Target, bacterial glutaredoxin 4: MSENPLRDAIQEAISENQIILFMKGTPEAPACGFSARSAAALQALNAPFAAVDILPDPAIRQELSAISGWPTIPQLFVEGELVGGSDIIMELYESGELAETLGLEAPADVPAEPTEAATASAPPLSIENRLG

Starting design, an 85-residue minibinder: HKYTLEAYQKFARGRTRYYALIVRVDENETYEAQVRIDKDGRLIIEIEDDYGKVYGEKDVINNPDIKEVYDVVYDFIEEIIRKNQ

Co-folded model of the target and the binder:
């Protein structure tokens, strides 16, 4: 039995989802500006991604940052690897590199700033509620 | 005000350096700062307060060292606090 089941659950979420964003709020109702822009950038690319709202359980961001070494929220993971926070996500989006980083085909008409966009037609992603 | 650097990390992608900082003010509010120093040495900073509001500024500082990064962050937080009083 794990000595830190929350950390184990976070690591499992990272490993089981190709694209996962830990954020303040949800993609549909972001709570903070950094999180809002990050979710919007992924949505603008029609990226299918999992999202975890860290606000309901403050221990989530503590354990997440211990795993990743990154102190701020949001944090984006792709194929189990930390990509970065809001500024890195936005730099990749504005440079046209974010779609490649996510492993996606780049959309033909990507806005210079992210705007609200519909989620791609990919199958729905589910977040396992093992955290509580 | 008393400023405490609770956490920071730096990262580099190519020739761009990134810093993420958590700063606590007076044992109370926290600010999350994101600093980017591009290949030309220009510093770009954004700060999110406890209420989720983002403040941005672009400083022209050629190739700052880490102490200069801290100074810019602390000065900007002080400005944010002053404007909100």
């Amino acid at each position: 039995m794990s000595e830190n089941p929350l950390r184990d659950a976070i690591q499992e979420a990272i490993s089981e989802n190709q694209i996962i964003l830990f954020m303040k709020g949800t993609p549909e109702a972001p709570a903070c500006g950094f999180s809002a822009r990050s979710a919007a950038a992924l949505q603008a690319l029609n990226a299918p991604f999992a999202a975890v709202d860290i606000l309901p359980d403050p221990a989530i961001r503590q354990e997440l940052s211990a795993i990743s070494g990154w102190p701020t929220i949001p944090q984006l993971f792709v194929e189990g690897e930390l990509v970065g926070g809001s500024d890195i996500i936005m730099e990749l989006y504005e440079s046209g590199e974010l779609a490649e980083t996510l492993g996606l085909e780049a959309p033909a008409d990507v806005p210079a700033e992210p705007t609200e966009a519909a989620t791609a037609s990919a199958p729905p992603l589910s977040i396992e509620n093992r955290l509580g | 005000h008393k400023y405490t650097l609770e956490a920071y990390q730096k990262f580099a992608r190519g020739r761009t350096r990134y810093y993420a900082l958590i700063v606590r003010v007076d044992e109370n509010e926290t600010y999350e700062a994101q600093v980017r120093i591009d290949k030309d040495g220009r510093l770009i900073i954004e700060i999110e307060d406890d209420y989720g509001k983002v403040y941005g500024e672009k400083d022209v500082i050629n190739n700052p060292d880490i102490k200069e990064v801290y100074d810019v962050v602390y000065d900007f937080i002080e400005e944010i606090i002053r404007k909100n009083q």

The binder met the target mainly through the side chains of its β-strands. Binder A7, Q9, F11, Y18, A20 and I22 covered a largely nonpolar patch formed by target W70 and P71, in a loop, and I88, in a helix. Beside it, binder E32, E46 and E48 formed salt bridges with a basic group of target residues, K24, R37 and R61, while binder Q34 lay against target F34, S86 and D87. All structures and binding effects described here were computed, and none was measured. Mutations always refer to the binder, and each mutant was compared with its parent, the best design up to that point.

## Mutant 1: Q9A

Q9A greatly improved the modelled interface. The glutamine, in the first strand, had packed against target W70 and P71 and hydrogen-bonded to the backbone of G69. Alanine gave up that bond but kept the packing. Its binder neighbours also gained contacts with the target's C-terminal tail, Y8 with R130 and K10 through a salt bridge with E128. The smaller side chain may have let the strand settle more comfortably against the target. This mutant became the parent.

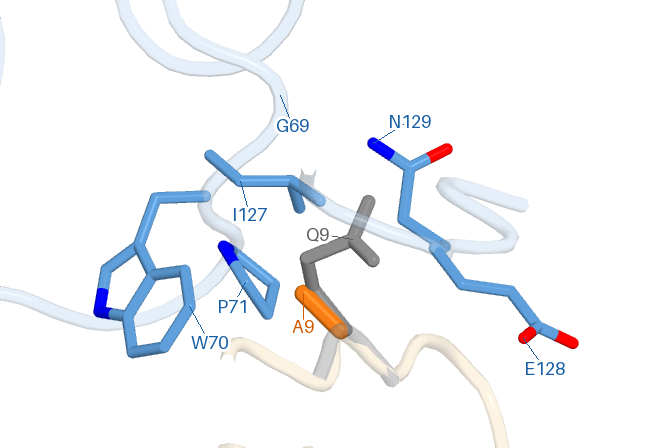
Q9A near target G69, W70, P71 and E128, with the old binder laid onto the new pose, the old side chain gray, the new one orange and target residues blue. Here and below, any dashes link polar atoms that lie close in one sampled model; some don't hold up in repeat predictions, and the text doesn't count them.

## Mutant 2: L21Q/E46W

L21Q/E46W was predicted to weaken binding substantially. Binder L21, in the second strand, had only grazed target T72, whereas glutamine hydrogen-bonded to the backbone of P71. In the fourth strand, tryptophan preserved the packing of E46 against target F34 but could not replace its salt bridge with R37. The binder shifted, and its A9 left target W70 and P71. Either mutation could have been responsible.

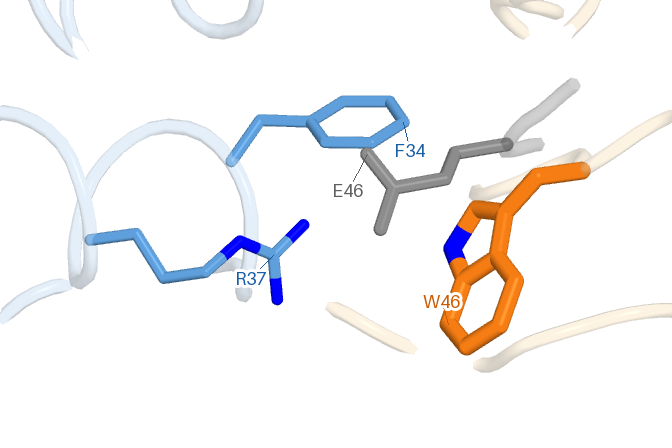
E46W beside target F34 and R37.

## Mutant 3: L21E

With L21E alone, the modelled interface deteriorated sharply. The binder adopted a different pose, in which the glutamate made only glancing contact with target R61 and P71. Since the leucine had contributed little directly, it may have supported the binder's own fold, a role poorly suited to either polar replacement tried.

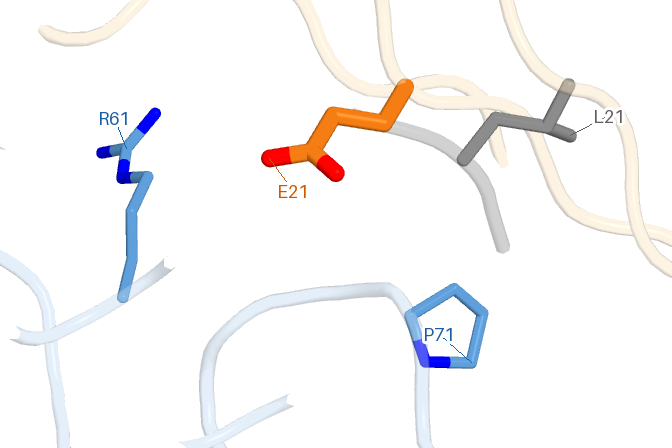
L21E near target R61 and P71, with the old binder laid onto the new pose.

## Mutant 4: L5Y/G52V

L5Y/G52V was far inferior by the score. Binder L5 had packed against target R130 and formed a backbone hydrogen bond with it, but tyrosine made no lasting contact. In the fifth strand, valine touched target A31 and C32 in place of the glycine's backbone hydrogen bond with G33. Binder E48 also lost its bond to the backbone of target F34. A branched side chain may have obstructed the close approach that glycine allowed, although the two mutations were not separated.

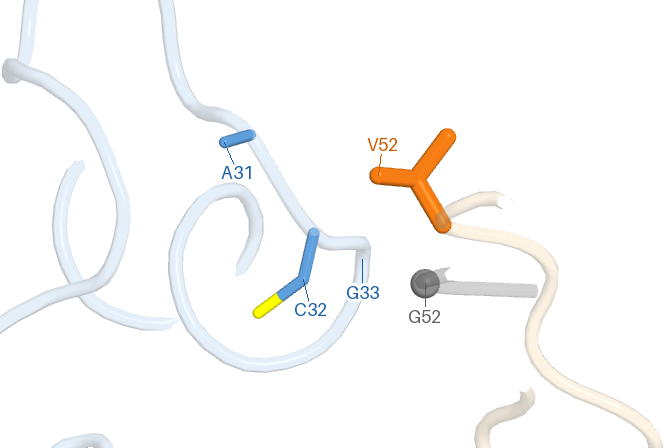
G52V beside target A31, C32 and G33.

## Mutant 5: A9R

A9R was expected to reduce affinity considerably. Arginine still packed against target W70 and P71, but the contacts of binder Y8 with target R130 and of binder K10 with target E128 disappeared. This mirrored the first mutant and suggested that a long side chain fitted poorly here.

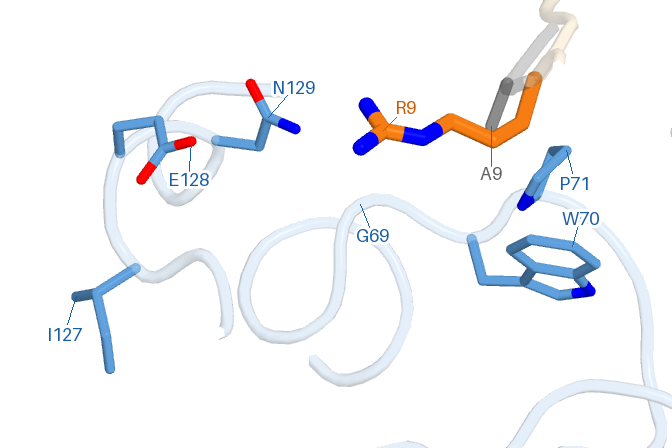
A9R among target G69, W70, P71 and I127 to N129.

## Mutant 6: A20Y

The modelled interface deteriorated markedly with A20Y. The alanine, in the second strand, had sat against target W70, P71 and T72. Tyrosine kept the first two contacts and reached target D87 with a hydrogen bond, but lost T72. Binder A9 also parted from target W70, and binder Q34 from target S86. The ring was probably too bulky for this close-packed position.

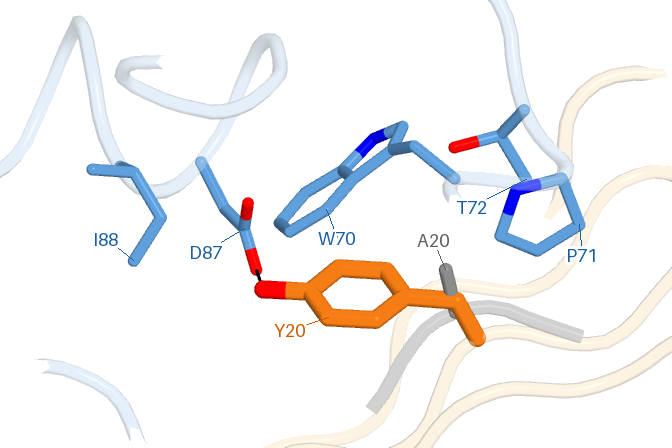
A20Y among target W70, P71, T72, D87 and I88.

## Mutant 7: E6V/Q34N

E6V/Q34N left predicted binding essentially unchanged. Binder E6 had only brushed the end of the target's tail, and valine made no stable contact. In the third strand, the shorter asparagine still packed against target F34 and D87, but lost the glutamine's contact with S86 and its hydrogen bond to the D87 backbone. Binder R36 gained packing against target E91, which may have compensated. The parent was retained.

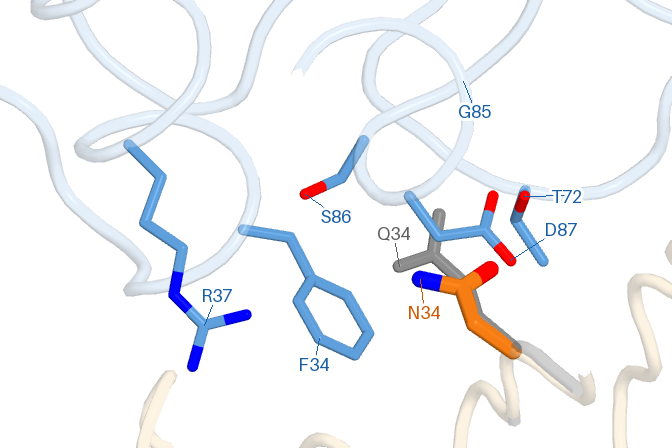
Q34N near target F34, S86 and D87.

## Mutant 8: A20T/E32T

A20T/E32T was inferior by the score. Threonine at position 20 kept the alanine's packing and added a hydrogen bond to target T72. Threonine at position 32, in the third strand, touched target F34 and T72 but gave up the glutamate's salt bridges with K24 and R61 and its hydrogen bond to the I73 backbone. Those losses were the likelier cause, though neither mutation was tested alone.

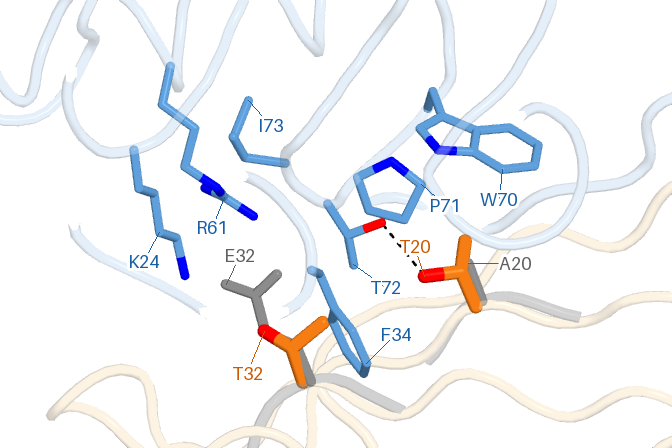
A20T and E32T among target K24, F34, R61 and W70 to I73.

## Mutant 9: E32D

E32D was predicted to weaken binding. Aspartate retained both salt bridges, with target K24 and R61, and the packing against T72, but no longer bonded to the I73 backbone. Charge alone therefore seemed insufficient, and the extra methylene of glutamate probably supplied the reach to engage all these partners at once.

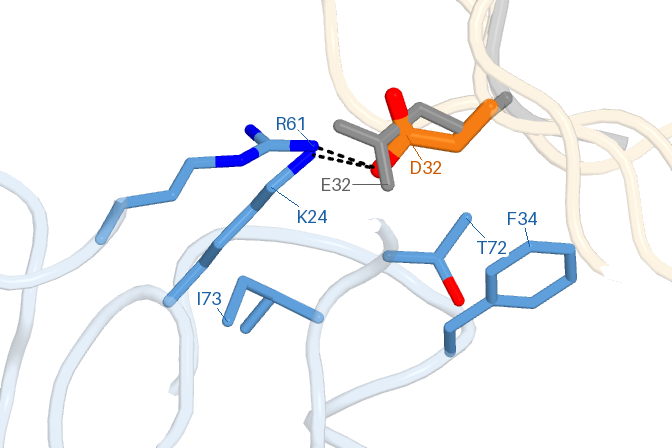
E32D near target K24, R61, T72 and I73.

## Mutant 10: G14Y

G14Y made the modelled interface worse. The glycine lay in a binder loop with no persistent target contact, and tyrosine merely skimmed target E97. The contacts did not explain the result, although the loop may have needed the backbone freedom of glycine.

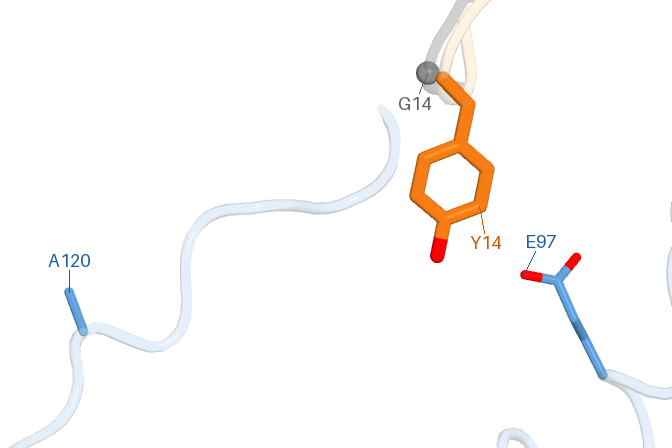
G14Y with target E97 and A120.

## Mutant 11: Q34R

A large reduction in affinity was expected for Q34R. Arginine packed against target F34 and D87 and hydrogen-bonded to S86, but the bond to the D87 backbone was lost, as was that between binder E48 and the backbone of target G33. A long, positive side chain was plausibly ill suited to a position so near target R37.

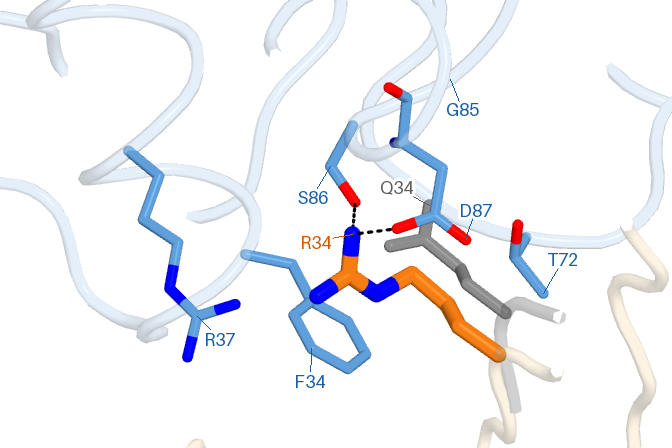
Q34R near target F34, R37, S86 and D87.

## Mutant 12: A9N/E48D

A9N/E48D proved much inferior by the score. Asparagine restored the hydrogen bond to the backbone of target G69 and touched W70, but not P71. In the fourth strand, aspartate kept the packing of E48 against target C32 and F34, yet lost the K24 salt bridge and the bonds to the G33 and F34 backbone. Binder K10 also released target E128, and binder Q34 left target S86. Both a larger residue 9 and a shorter acid at 48 could have contributed.

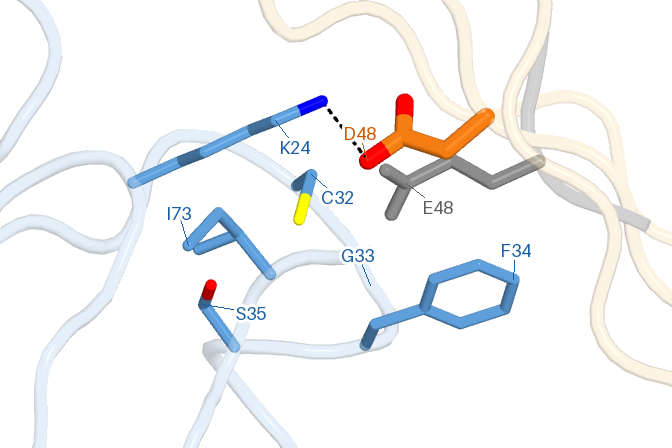
E48D near target K24, C32, G33 and F34.

## Mutant 13: A33L

A33L caused a pronounced deterioration of the modelled interface. Alanine and leucine alike made only marginal contact with target T72, yet binder Y8 and K10 lost their hold on target R130 and E128. The effect appeared indirect, perhaps arising from crowding within the binder.

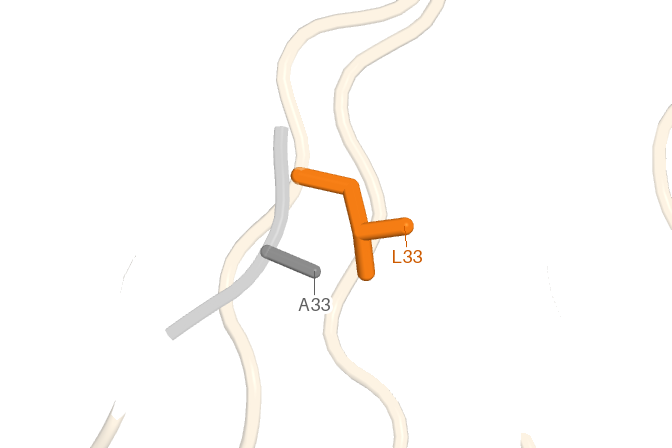
A33L, with no target residue close enough to be drawn.

## Mutant 14: K10M/Q34E

K10M/Q34E was predicted to strengthen binding. Methionine gave up the lysine's salt bridge, packing and backbone hydrogen bond with target E128, and only lightly touched W70, S121 and P124. Glutamate kept the glutamine's contacts and added a salt bridge with target R37 and hydrogen bonds to the side chain and backbone of S86, despite the like charge of nearby D87. Binder F11 gained target A120, while binder Y8 left target R130 and binder A9 left target P71. The richer polar network at position 34 was a plausible source of the gain, but neither mutation was isolated. Both were carried into the new parent.

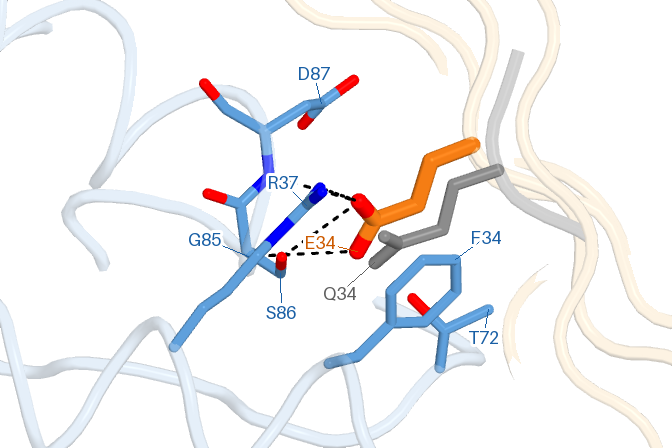
Q34E near target F34, R37, S86 and D87.

## Mutant 15: N28G

N28G had no appreciable effect on expected affinity. Neither residue, in the third strand, made regular contact with the target. The pose moved and binder F11 lost target A120, apparently at little cost. The mutation was not kept.

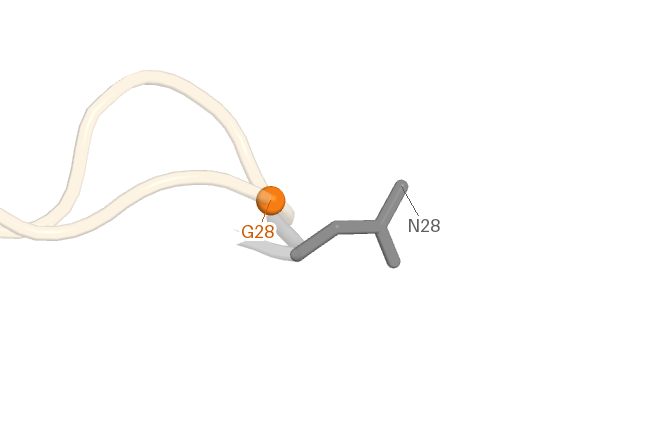
N28G, with no target residue near enough to be shown.

## Mutant 16: Y8F/R15F

The modelled interface deteriorated with Y8F/R15F. Binder Y8 had loosely touched target P71 and P124 to I127, and phenylalanine lost these contacts. Loop position 15 engaged the target as neither arginine nor phenylalanine. The pose shifted, with binder A9 regaining target P71 and binder F11 losing target A120. These small changes offered no clear explanation, and the parent was retained.

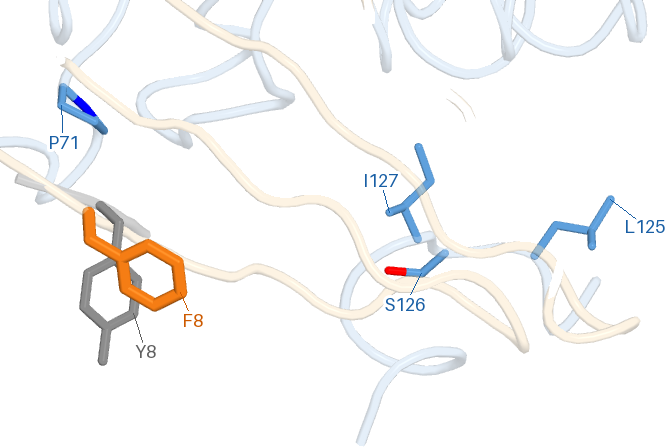
Y8F with target P71, L125, S126 and I127.

## Design preferences

The best design was mutant 14, which carried Q9A/K10M/Q34E. It was far superior to the starting design by the score, and its interface was predicted with confidence.

Final sequence: HKYTLEAYAMFARGRTRYYALIVRVDENETYEAEVRIDKDGRLIIEIEDDYGKVYGEKDVINNPDIKEVYDVVYDFIEEIIRKNQ

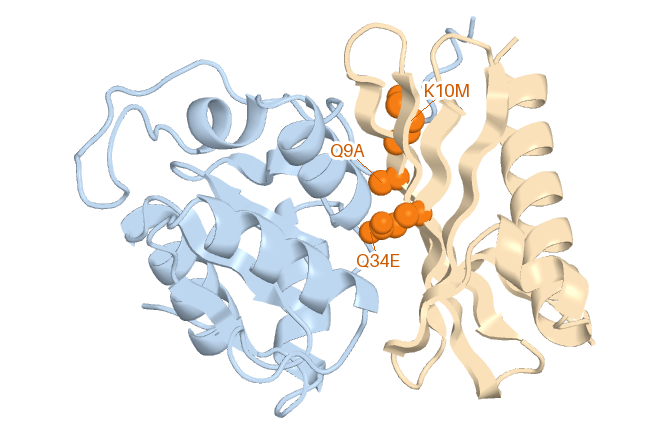
The whole final complex, with the target pale blue, the binder pale orange and the side chains that differ from the start as orange spheres.

The predictions favored a close, nonpolar fit over target W70, P71 and T72, with alanine at binder positions 9 and 20, flanked by A7 and I22. Binder F11 and Y18, which were never varied, covered target I88. On the polar side, they favored glutamates at binder positions 32, 34, 46 and 48, long enough to reach target K24, R37 and R61 and, except at 46, to bond to the target backbone as well. The evidence was most direct at position 32, since the others lost or gained glutamate only in double mutants. Binder G52 added a backbone hydrogen bond with target G33, whereas the contacts with target E128 and R130 appeared replaceable.

The predictions disfavored bulk at binder positions 9, 20 and 33, shortened acids at 32 and probably 48, and arginine at 34. They also argued against replacing binder L21 or G14, although neither contributed much direct contact. An added hydrogen bond was generally not enough when it came at the expense of existing packing or salt bridges.